# Mutating a nanobody against a VbhA domain protein

The target is the antitoxin VbhA domain-containing protein of *Corynebacterium auriscanis*.

Target sequence: MLTDREVYRWLDGRIPASVDRTSALNDLDADEDEEAVMSLVAEAFEEGELSLEIVETLKREYPESGYPLESIEWYERQIIENSFEK

Starting nanobody, numbered sequentially rather than by an antibody scheme: QVQLQESGGGLVQAGGSLRLSCAAAGRDADKYFIGWFRQAPGKEREFVGTMGPDPSFIYYADSVKGRFIISRDNAKNTVYLQMNSLKPEDTAVYYCAAALLPRISASGYDYWGQGTQVTVSS

Predicted complex (target, then binder):
């Protein structure tokens, strides 16, 4: 299991540089590493840069019920629903 | 643009209950997560809970889980925070906030209400 900071680095490497990191970096500066991950997830989702492959990895790293898994699953449902509407 | 207005704050004795309301107005207000935050004097704003436009998505901070209940009346564009078994440490200004995504940090919320004071006396 990766630490939250390690998950952030992994995610940061898979999300295009064009996605705004301002909120995520503020979270890292405050040592709120889990929230930094979820800030970057949110920004990637808004820009259409959150893939189901990334979601699957996040579910493996955050497997316990509650936050952030429930938020990750919400993003998954949105991605799947949007693909049916396209 | 979403406008939010909290109401229902007041003075209540420990062990009592109070219901806060968050009235939302504006384009697509029904598509927002409505989160509740609180701020006690000298402390940072604390996440309390959030409810999404999806009726199954509700999430609570551990400090209030089992005591606070968020509900939503889409016909009135209003979200409620039912606060039960209140303790003096629940004393704070309570804010509702709106975001398009399921966030628990204040920075993730785009629109904010003015706040309503809740005071729990021992």
């Amino acid at each position: 299991m990766l630490t939250d900071r390690e998950v952030y680095r992994w995610l940061d490497g898979r999300i295009p540089a064009s996605v705004d990191r301002t909120s995520a970096l503020n979270d890292l500066d405050a040592d709120e590493d889990e929230e930094a991950v979820m800030s970057l997830v949110a920004e990637a989702f808004e820009e259409g840069e959150l893939s189901l492959e990334i979601v699957e990895t996040l579910k493996r790293e955050y497997p316990e019920s509650g936050y952030p898994l429930e938020s990750i699953e919400w993003y998954e449902r949105q991605i799947i629903e949007n693909s049916f509407e396209k | 643009q979403v406008q939010l207005q909290e109401s229902g704050g007041g003075l209540v004795q420990a062990g009592g209950s109070l219901r806060l309301s968050c009235a939302a107005a504006g384009r697509d207000a029904d598509k927002y997560f409505i989160g509740w935050f609180r701020q006690a004097p000298g402390k940072e704003r604390e996440f309390v809970g959030t409810m999404g436009p999806d009726p199954s998505f509700i999430y609570y901070a551990d400090s209030v889980k089992g005591r606070f209940i968020i509900s939503r009346d889409n016909a009135k564009n209003t979200v409620y925070l039912q606060m039960n078994s209140l303790k003096p440490e629940d004393t704070a200004v309570y804010y509702c906030a709106a975001a398009l995504l399921p966030r628990i940090s204040a920075s993730g919320y785009d629109y904010w209400g003015q706040g309503t004071q809740v005071t729990v006396s021992s």

All structures and binding effects here are computed, not measured.

## 1. F33I/Y59F/S105G

How does binding shift, if at all, with F33I/Y59F/S105G?

Prediction: It shifts downward, so the starting nanobody remains the incumbent, the best design so far. Its Phe33 (CDR1) rests on target Trp74, its Tyr59 (CDR2) on target Gly66 and Tyr67, and its Ser105 (CDR3) hydrogen-bonds to target Glu35. The variant cannot be placed reliably, and no single mutation can be blamed.

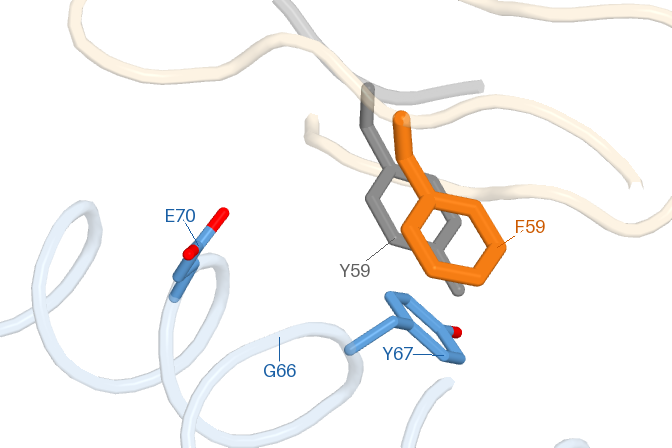
Y59F near target Gly66, Tyr67 and Glu70, with the old side chain gray, the new orange and target residues blue. Each close-up shows one of several predicted models, with close polar atoms joined by dashes; the text goes by what most predictions agree on, which may be fewer bonds.

## 2. L101G/R103S/S105R

How does L101G/R103S/S105R affect the thermodynamic favourability of binding?

Prediction: It goes down. In the incumbent's CDR3, Leu101 lies against target Ala42, Phe45, Glu46 and Trp74, while Arg103 and Ser105 engage target Glu35. Glycine and serine probably give up packing and charge pairing, though the variant's placement is uncertain.

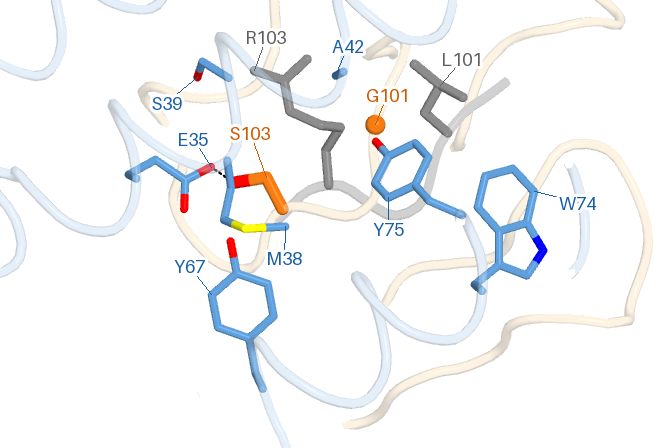
L101G/R103S near target Glu35, Ser39, Ala42 and Trp74.

## 3. F33I

Does F33I alone reduce the nanobody's hold on the target?

Prediction: Yes, greatly. No dependable pose emerges, but branched isoleucine plausibly cannot reproduce the ring contact with target Trp74. Why it fares worse alone than in variant 1 is unexplained.

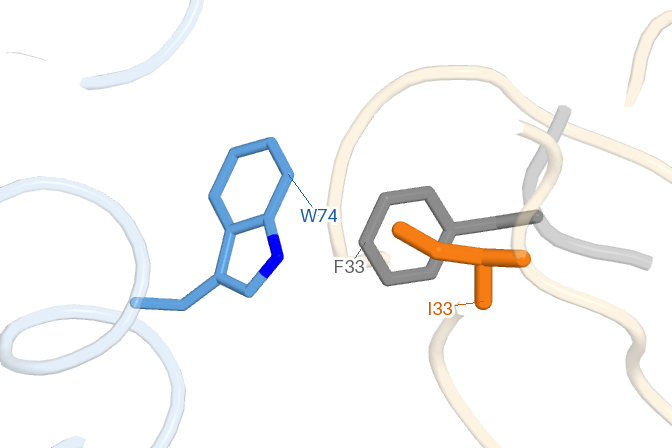
F33I beside target Trp74.

## 4. F33L

Which way, if either, does F33L move binding?

Prediction: Downward, though less than F33I. Leucine is hydrophobic too, yet its position relative to target Trp74 is unresolved. Hydrophobicity alone seems insufficient here.

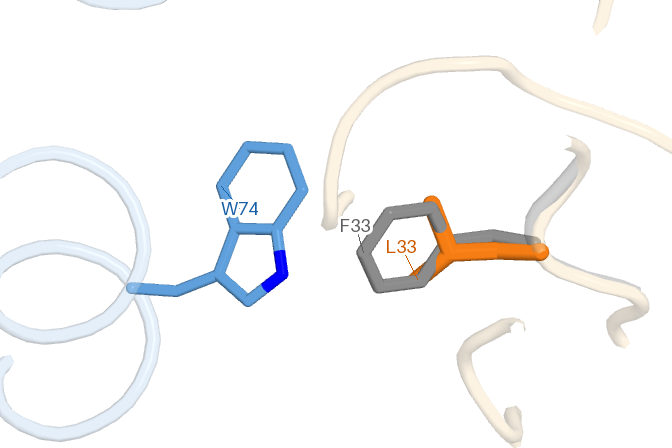
F33L beside target Trp74.

## 5. Y59V

What does Y59V do to the favourability of binding?

Prediction: It is about the same, and the mutation is not kept. Valine still meets target Tyr67 but no longer Gly66. Hydrogen bonds from binder Pro102 to target Ser71 and from binder Arg103 to target Ser39 also disappear. The contacts do not explain why these losses cost so little.

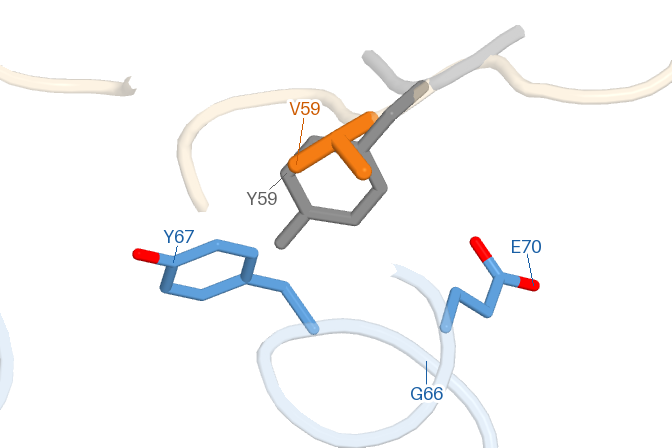
Y59V near target Gly66, Tyr67 and Glu70.

## 6. L100F/P102E/I104F

Does L100F/P102E/I104F loosen the nanobody's grip?

Prediction: Yes, severely. The incumbent's Pro102 nestles against target Ser71, Trp74 and Tyr75, its backbone hydrogen-bonding to that serine. Its Leu100 only grazes target Trp74, and its Ile104 meets target Tyr67. The new arrangement is uncertain, but placing glutamate's charge among aromatic rings may be costly.

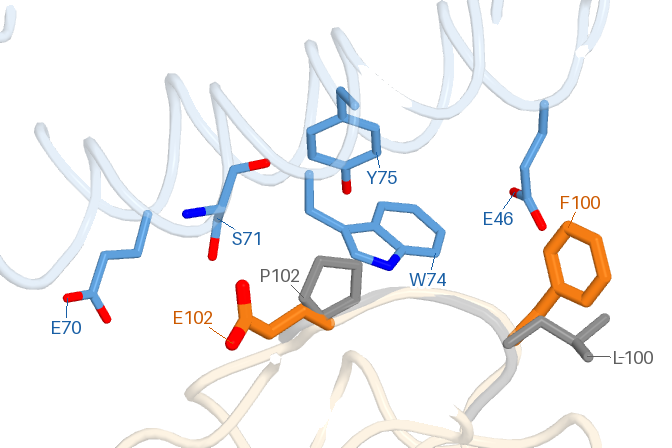
L100F/P102E laid onto the incumbent's pose, near target Glu46, Ser71, Trp74 and Tyr75.

## 7. I104F

How does binding shift with I104F alone?

Prediction: It shifts downward. Isoleucine sits against target Tyr67, whereas the phenylalanine variant finds no convincing fit. The ring may be too bulky, even beside an aromatic partner.

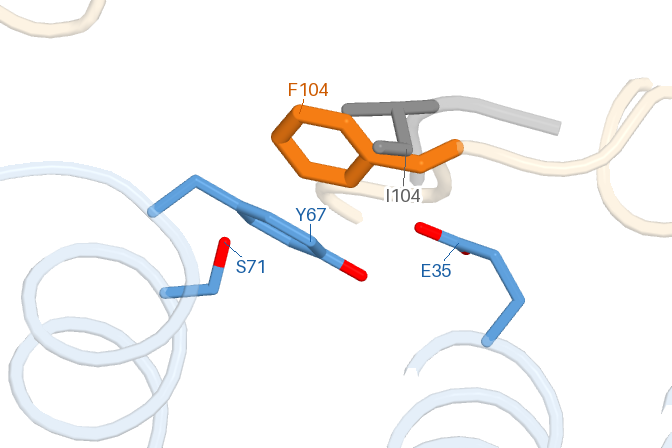
I104F near target Glu35, Tyr67 and Ser71.

## 8. R103S

How is the favourability of binding affected by R103S?

Prediction: It falls. Binder Arg103 forms a salt bridge with target Glu35, hydrogen-bonds to Ser39 and leans on Ala42. Serine's contacts are unresolved, but it is probably too small to cover this helical surface.

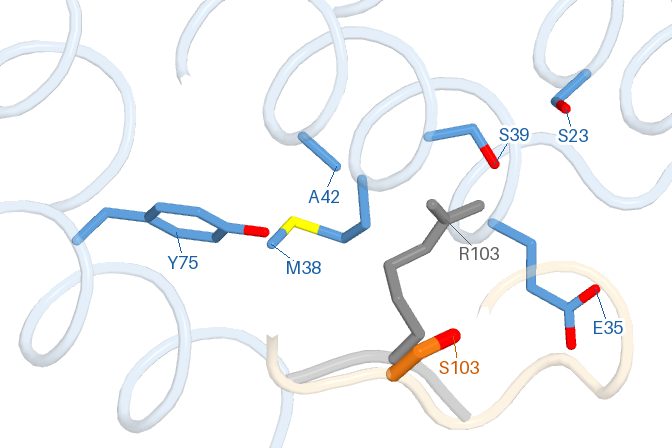
R103S near target Glu35, Met38, Ser39 and Ala42.

## 9. D54E/Y59R/S105T

Does D54E/Y59R/S105T weaken the hold?

Prediction: Yes, the hold is reduced. Binder Asp54 in CDR2 has no lasting target contact, so suspicion falls more on disturbed packing at target Gly66 and Tyr67, or on threonine crowding target Glu35. Without a trustworthy pose, the cause stays open.

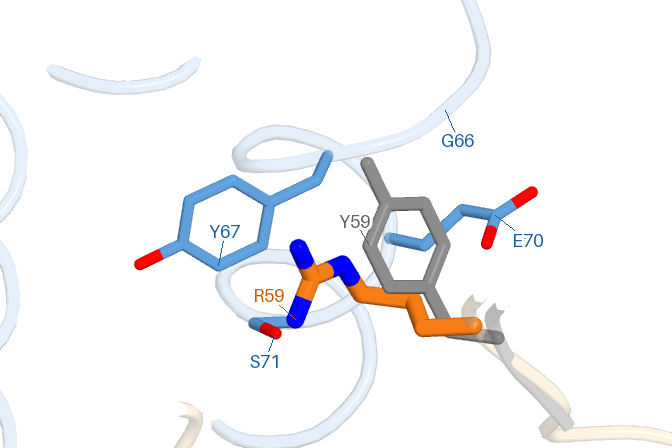
Y59R near target Gly66, Tyr67, Glu70 and Ser71.

## 10. F33I/Y59I/S105R

Does binding move with F33I/Y59I/S105R?

Prediction: It moves downward. The binder loses rings facing target Trp74 and Tyr67, along with the hydroxyl bonded to target Glu35. Arginine could in principle pair with that glutamate, but no reliable structure supports this, and F33I is already harmful alone.

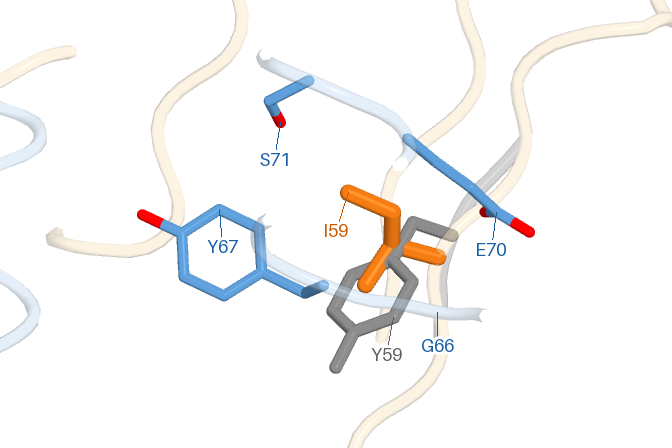
Y59I near target Gly66, Tyr67, Glu70 and Ser71.

## 11. F33M

What happens to thermodynamic favourability with F33M?

Prediction: It goes down. Flexible methionine keeps no stable contact where phenylalanine lies on target Trp74. Together with F33I and F33L, this suggests that the flat aromatic ring matters.

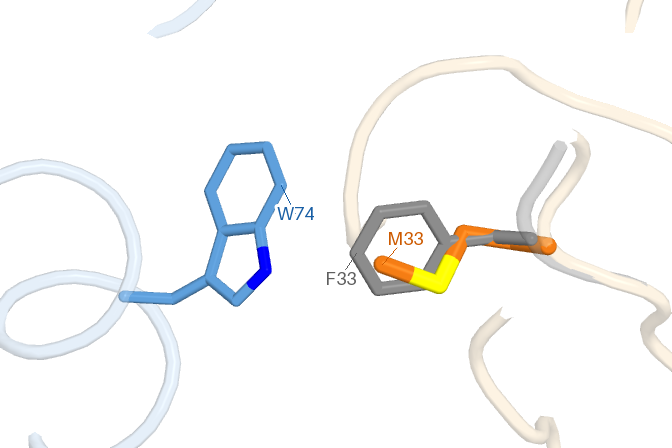
F33M beside target Trp74.

## 12. Y59F/P102L/I104H

Is the grip reduced by Y59F/P102L/I104H?

Prediction: Yes, sharply, and the binding geometry becomes unclear. Losing proline may relax the loop at target Ser71 and Trp74, while histidine offers target Tyr67 a more polar partner. Neither effect can be separated from the hydroxyl lost at binder position 59.

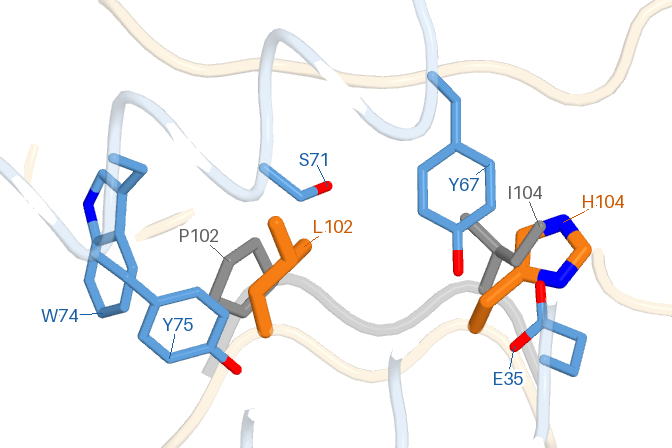
P102L/I104H near target Tyr67, Ser71, Trp74 and Tyr75.

## 13. F57Y/L101G/R103P

How does binding respond to F57Y/L101G/R103P?

Prediction: It shifts downward. Binder Phe57 in CDR2 covers target Glu70, Ser71 and Trp74. The variant has no settled pose, and the added hydroxyl cannot be judged, because glycine also removes leucine's packing surface and proline cannot form a salt bridge with target Glu35.

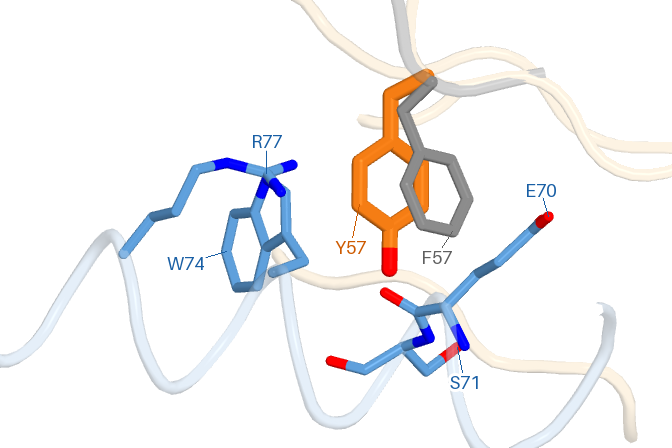
F57Y laid onto the incumbent's pose, near target Glu70, Ser71, Trp74 and Arg77.

## 14. F33V/P102V/R103L

How does F33V/P102V/R103L alter the favourability of binding?

Prediction: It drops steeply. The replaced binder residues contact target Trp74, Ser71 and Glu35, among others. Their successors cannot be located with confidence; losing a ring, a loop constraint and a salt bridge together plausibly explains the drop.

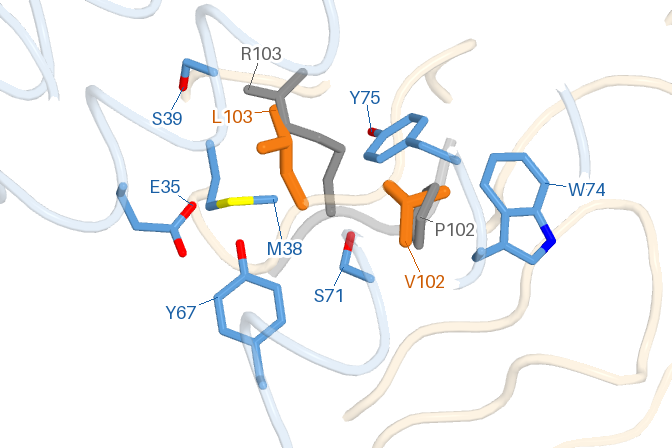
P102V/R103L near target Glu35, Met38, Ser71 and Trp74.

## 15. I58V

Does I58V lessen the hold on the target?

Prediction: No, the hold is essentially unaffected, and the starting design is still the incumbent. Either side chain at this CDR2 position merely brushes target Glu70, so trimming a methyl group probably matters little.

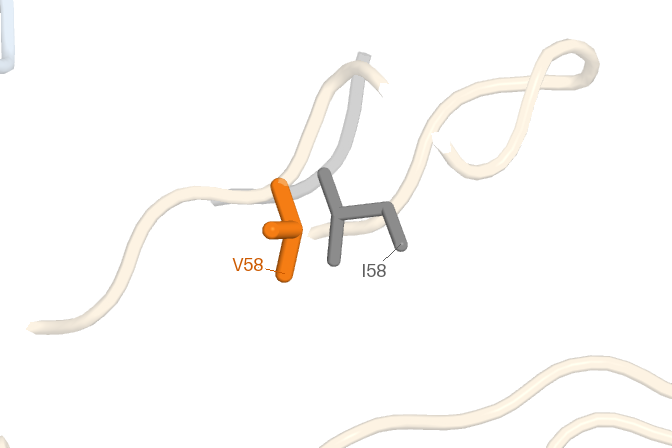
I58V, with no target residue close enough to draw.

## 16. G108S

How does binding shift, if at all, with G108S?

Prediction: It shifts upward, and this variant becomes the incumbent. Neither glycine nor serine at this CDR3 position touches the target consistently, so contacts do not explain the gain. Serine might restrict the loop's flexibility.

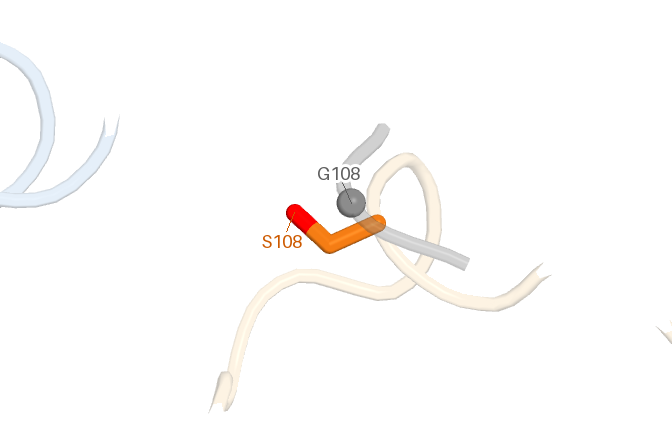
G108S, with no target residue near enough to show.

## 17. Y59D/P102F/I104T

How is thermodynamic favourability affected by Y59D/P102F/I104T?

Prediction: It goes far down, leaving the G108S incumbent in place. No credible pose is found. Polar aspartate and threonine may pack poorly against target Tyr67, and phenylalanine may overfill proline's niche at target Ser71, Trp74 and Tyr75.

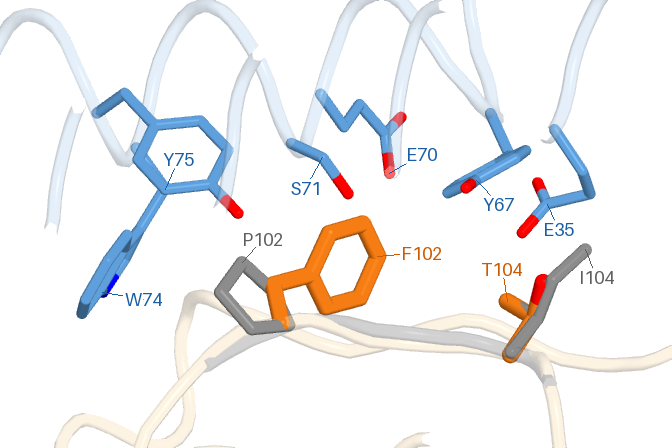
P102F/I104T laid onto the incumbent's pose, near target Tyr67, Ser71, Trp74 and Tyr75.

## 18. L100K/L101F/R103F

Does L100K/L101F/R103F reduce the nanobody's hold?

Prediction: No, the hold becomes firmer, and all three mutations join G108S in the incumbent. Binder Lys100 forms a salt bridge with target Glu46, where leucine only skimmed Trp74. Binder Phe101 keeps leucine's partners and also reaches target Tyr75.

Binder Phe103 trades arginine's salt bridge and hydrogen bond for packing against target Met38, Ser39 and Ala42, while binder Ser108 gains a hydrogen bond to target Glu35. Broader packing and new polar pairings may outweigh the losses, but no mutation can take the credit alone.

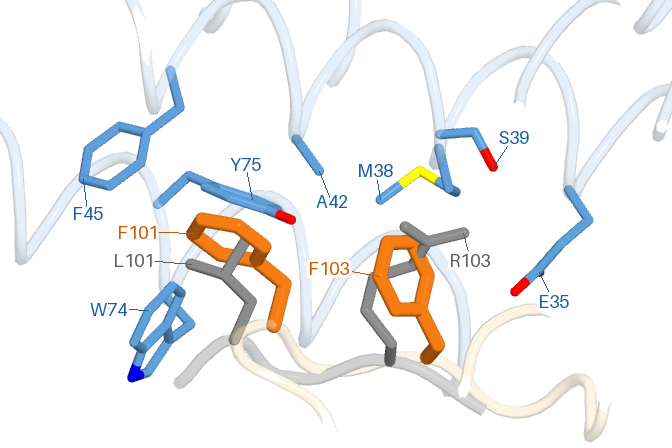
L101F/R103F near target Met38, Ser39, Ala42, Phe45, Trp74 and Tyr75.

## 19. F103L

Which way, if either, does binding shift with F103L?

Prediction: Far downward, so the binder keeps Phe103. Leucine retains contact with target Met38 but loses Ser39 and Ala42, and the bond from binder Ser108 to target Glu35 vanishes. The ring appears to span this helix and may help position the loop.

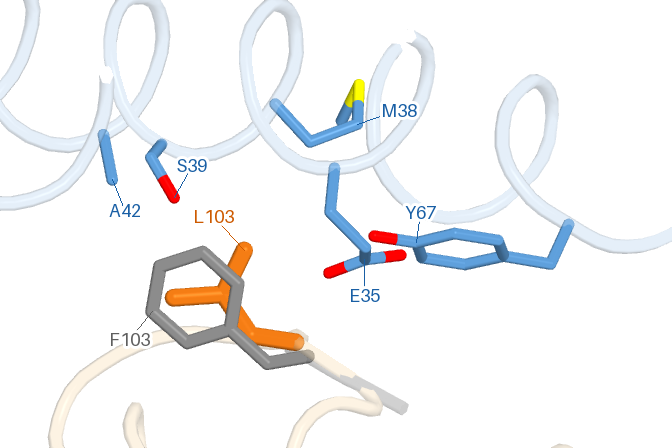
F103L near target Glu35, Met38, Ser39 and Ala42.

## What the predictions favour

The best design carries L100K/L101F/R103F/G108S. It is predicted to bind far better than the starting nanobody, with moderate confidence in its modelled interface.

Final sequence: QVQLQESGGGLVQAGGSLRLSCAAAGRDADKYFIGWFRQAPGKEREFVGTMGPDPSFIYYADSVKGRFIISRDNAKNTVYLQMNSLKPEDTAVYYCAAAKFPFISASSYDYWGQGTQVTVSS

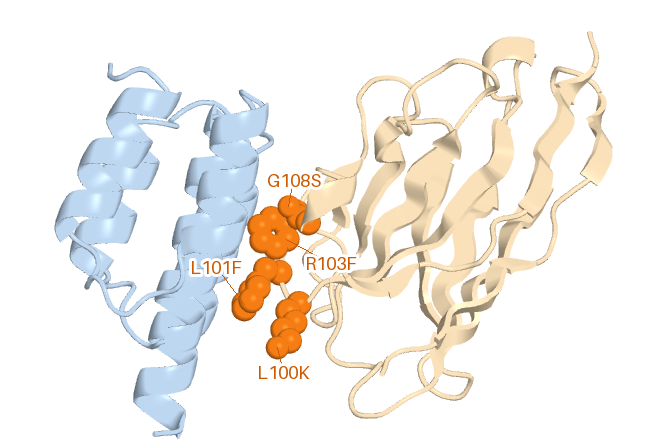
The final complex, with the target pale blue, the binder pale orange and mutated side chains as orange spheres.

The predictions favour a binder that surrounds target Trp74 with rings: Phe33, Phe57, Phe101 and Pro102. Binder position 103 seems to need reach across target Ser39 and Ala42, which arginine supplies at the start and phenylalanine in the best design. Target Tyr67 is met by hydrophobic side chains, with isoleucine preferred over phenylalanine at binder position 104 and either tyrosine or valine accepted at 59. Around this core, binder Lys100 pairs with target Glu46, and binder Ser105 and Ser108 lie against target Glu35.

The predictions disfavour aliphatic replacements for binder Phe33, and serine or leucine at 103. They also argue for keeping bulk at 101 and especially proline at 102, although those positions change only in combination: every variant lacking that proline is predicted to bind far worse.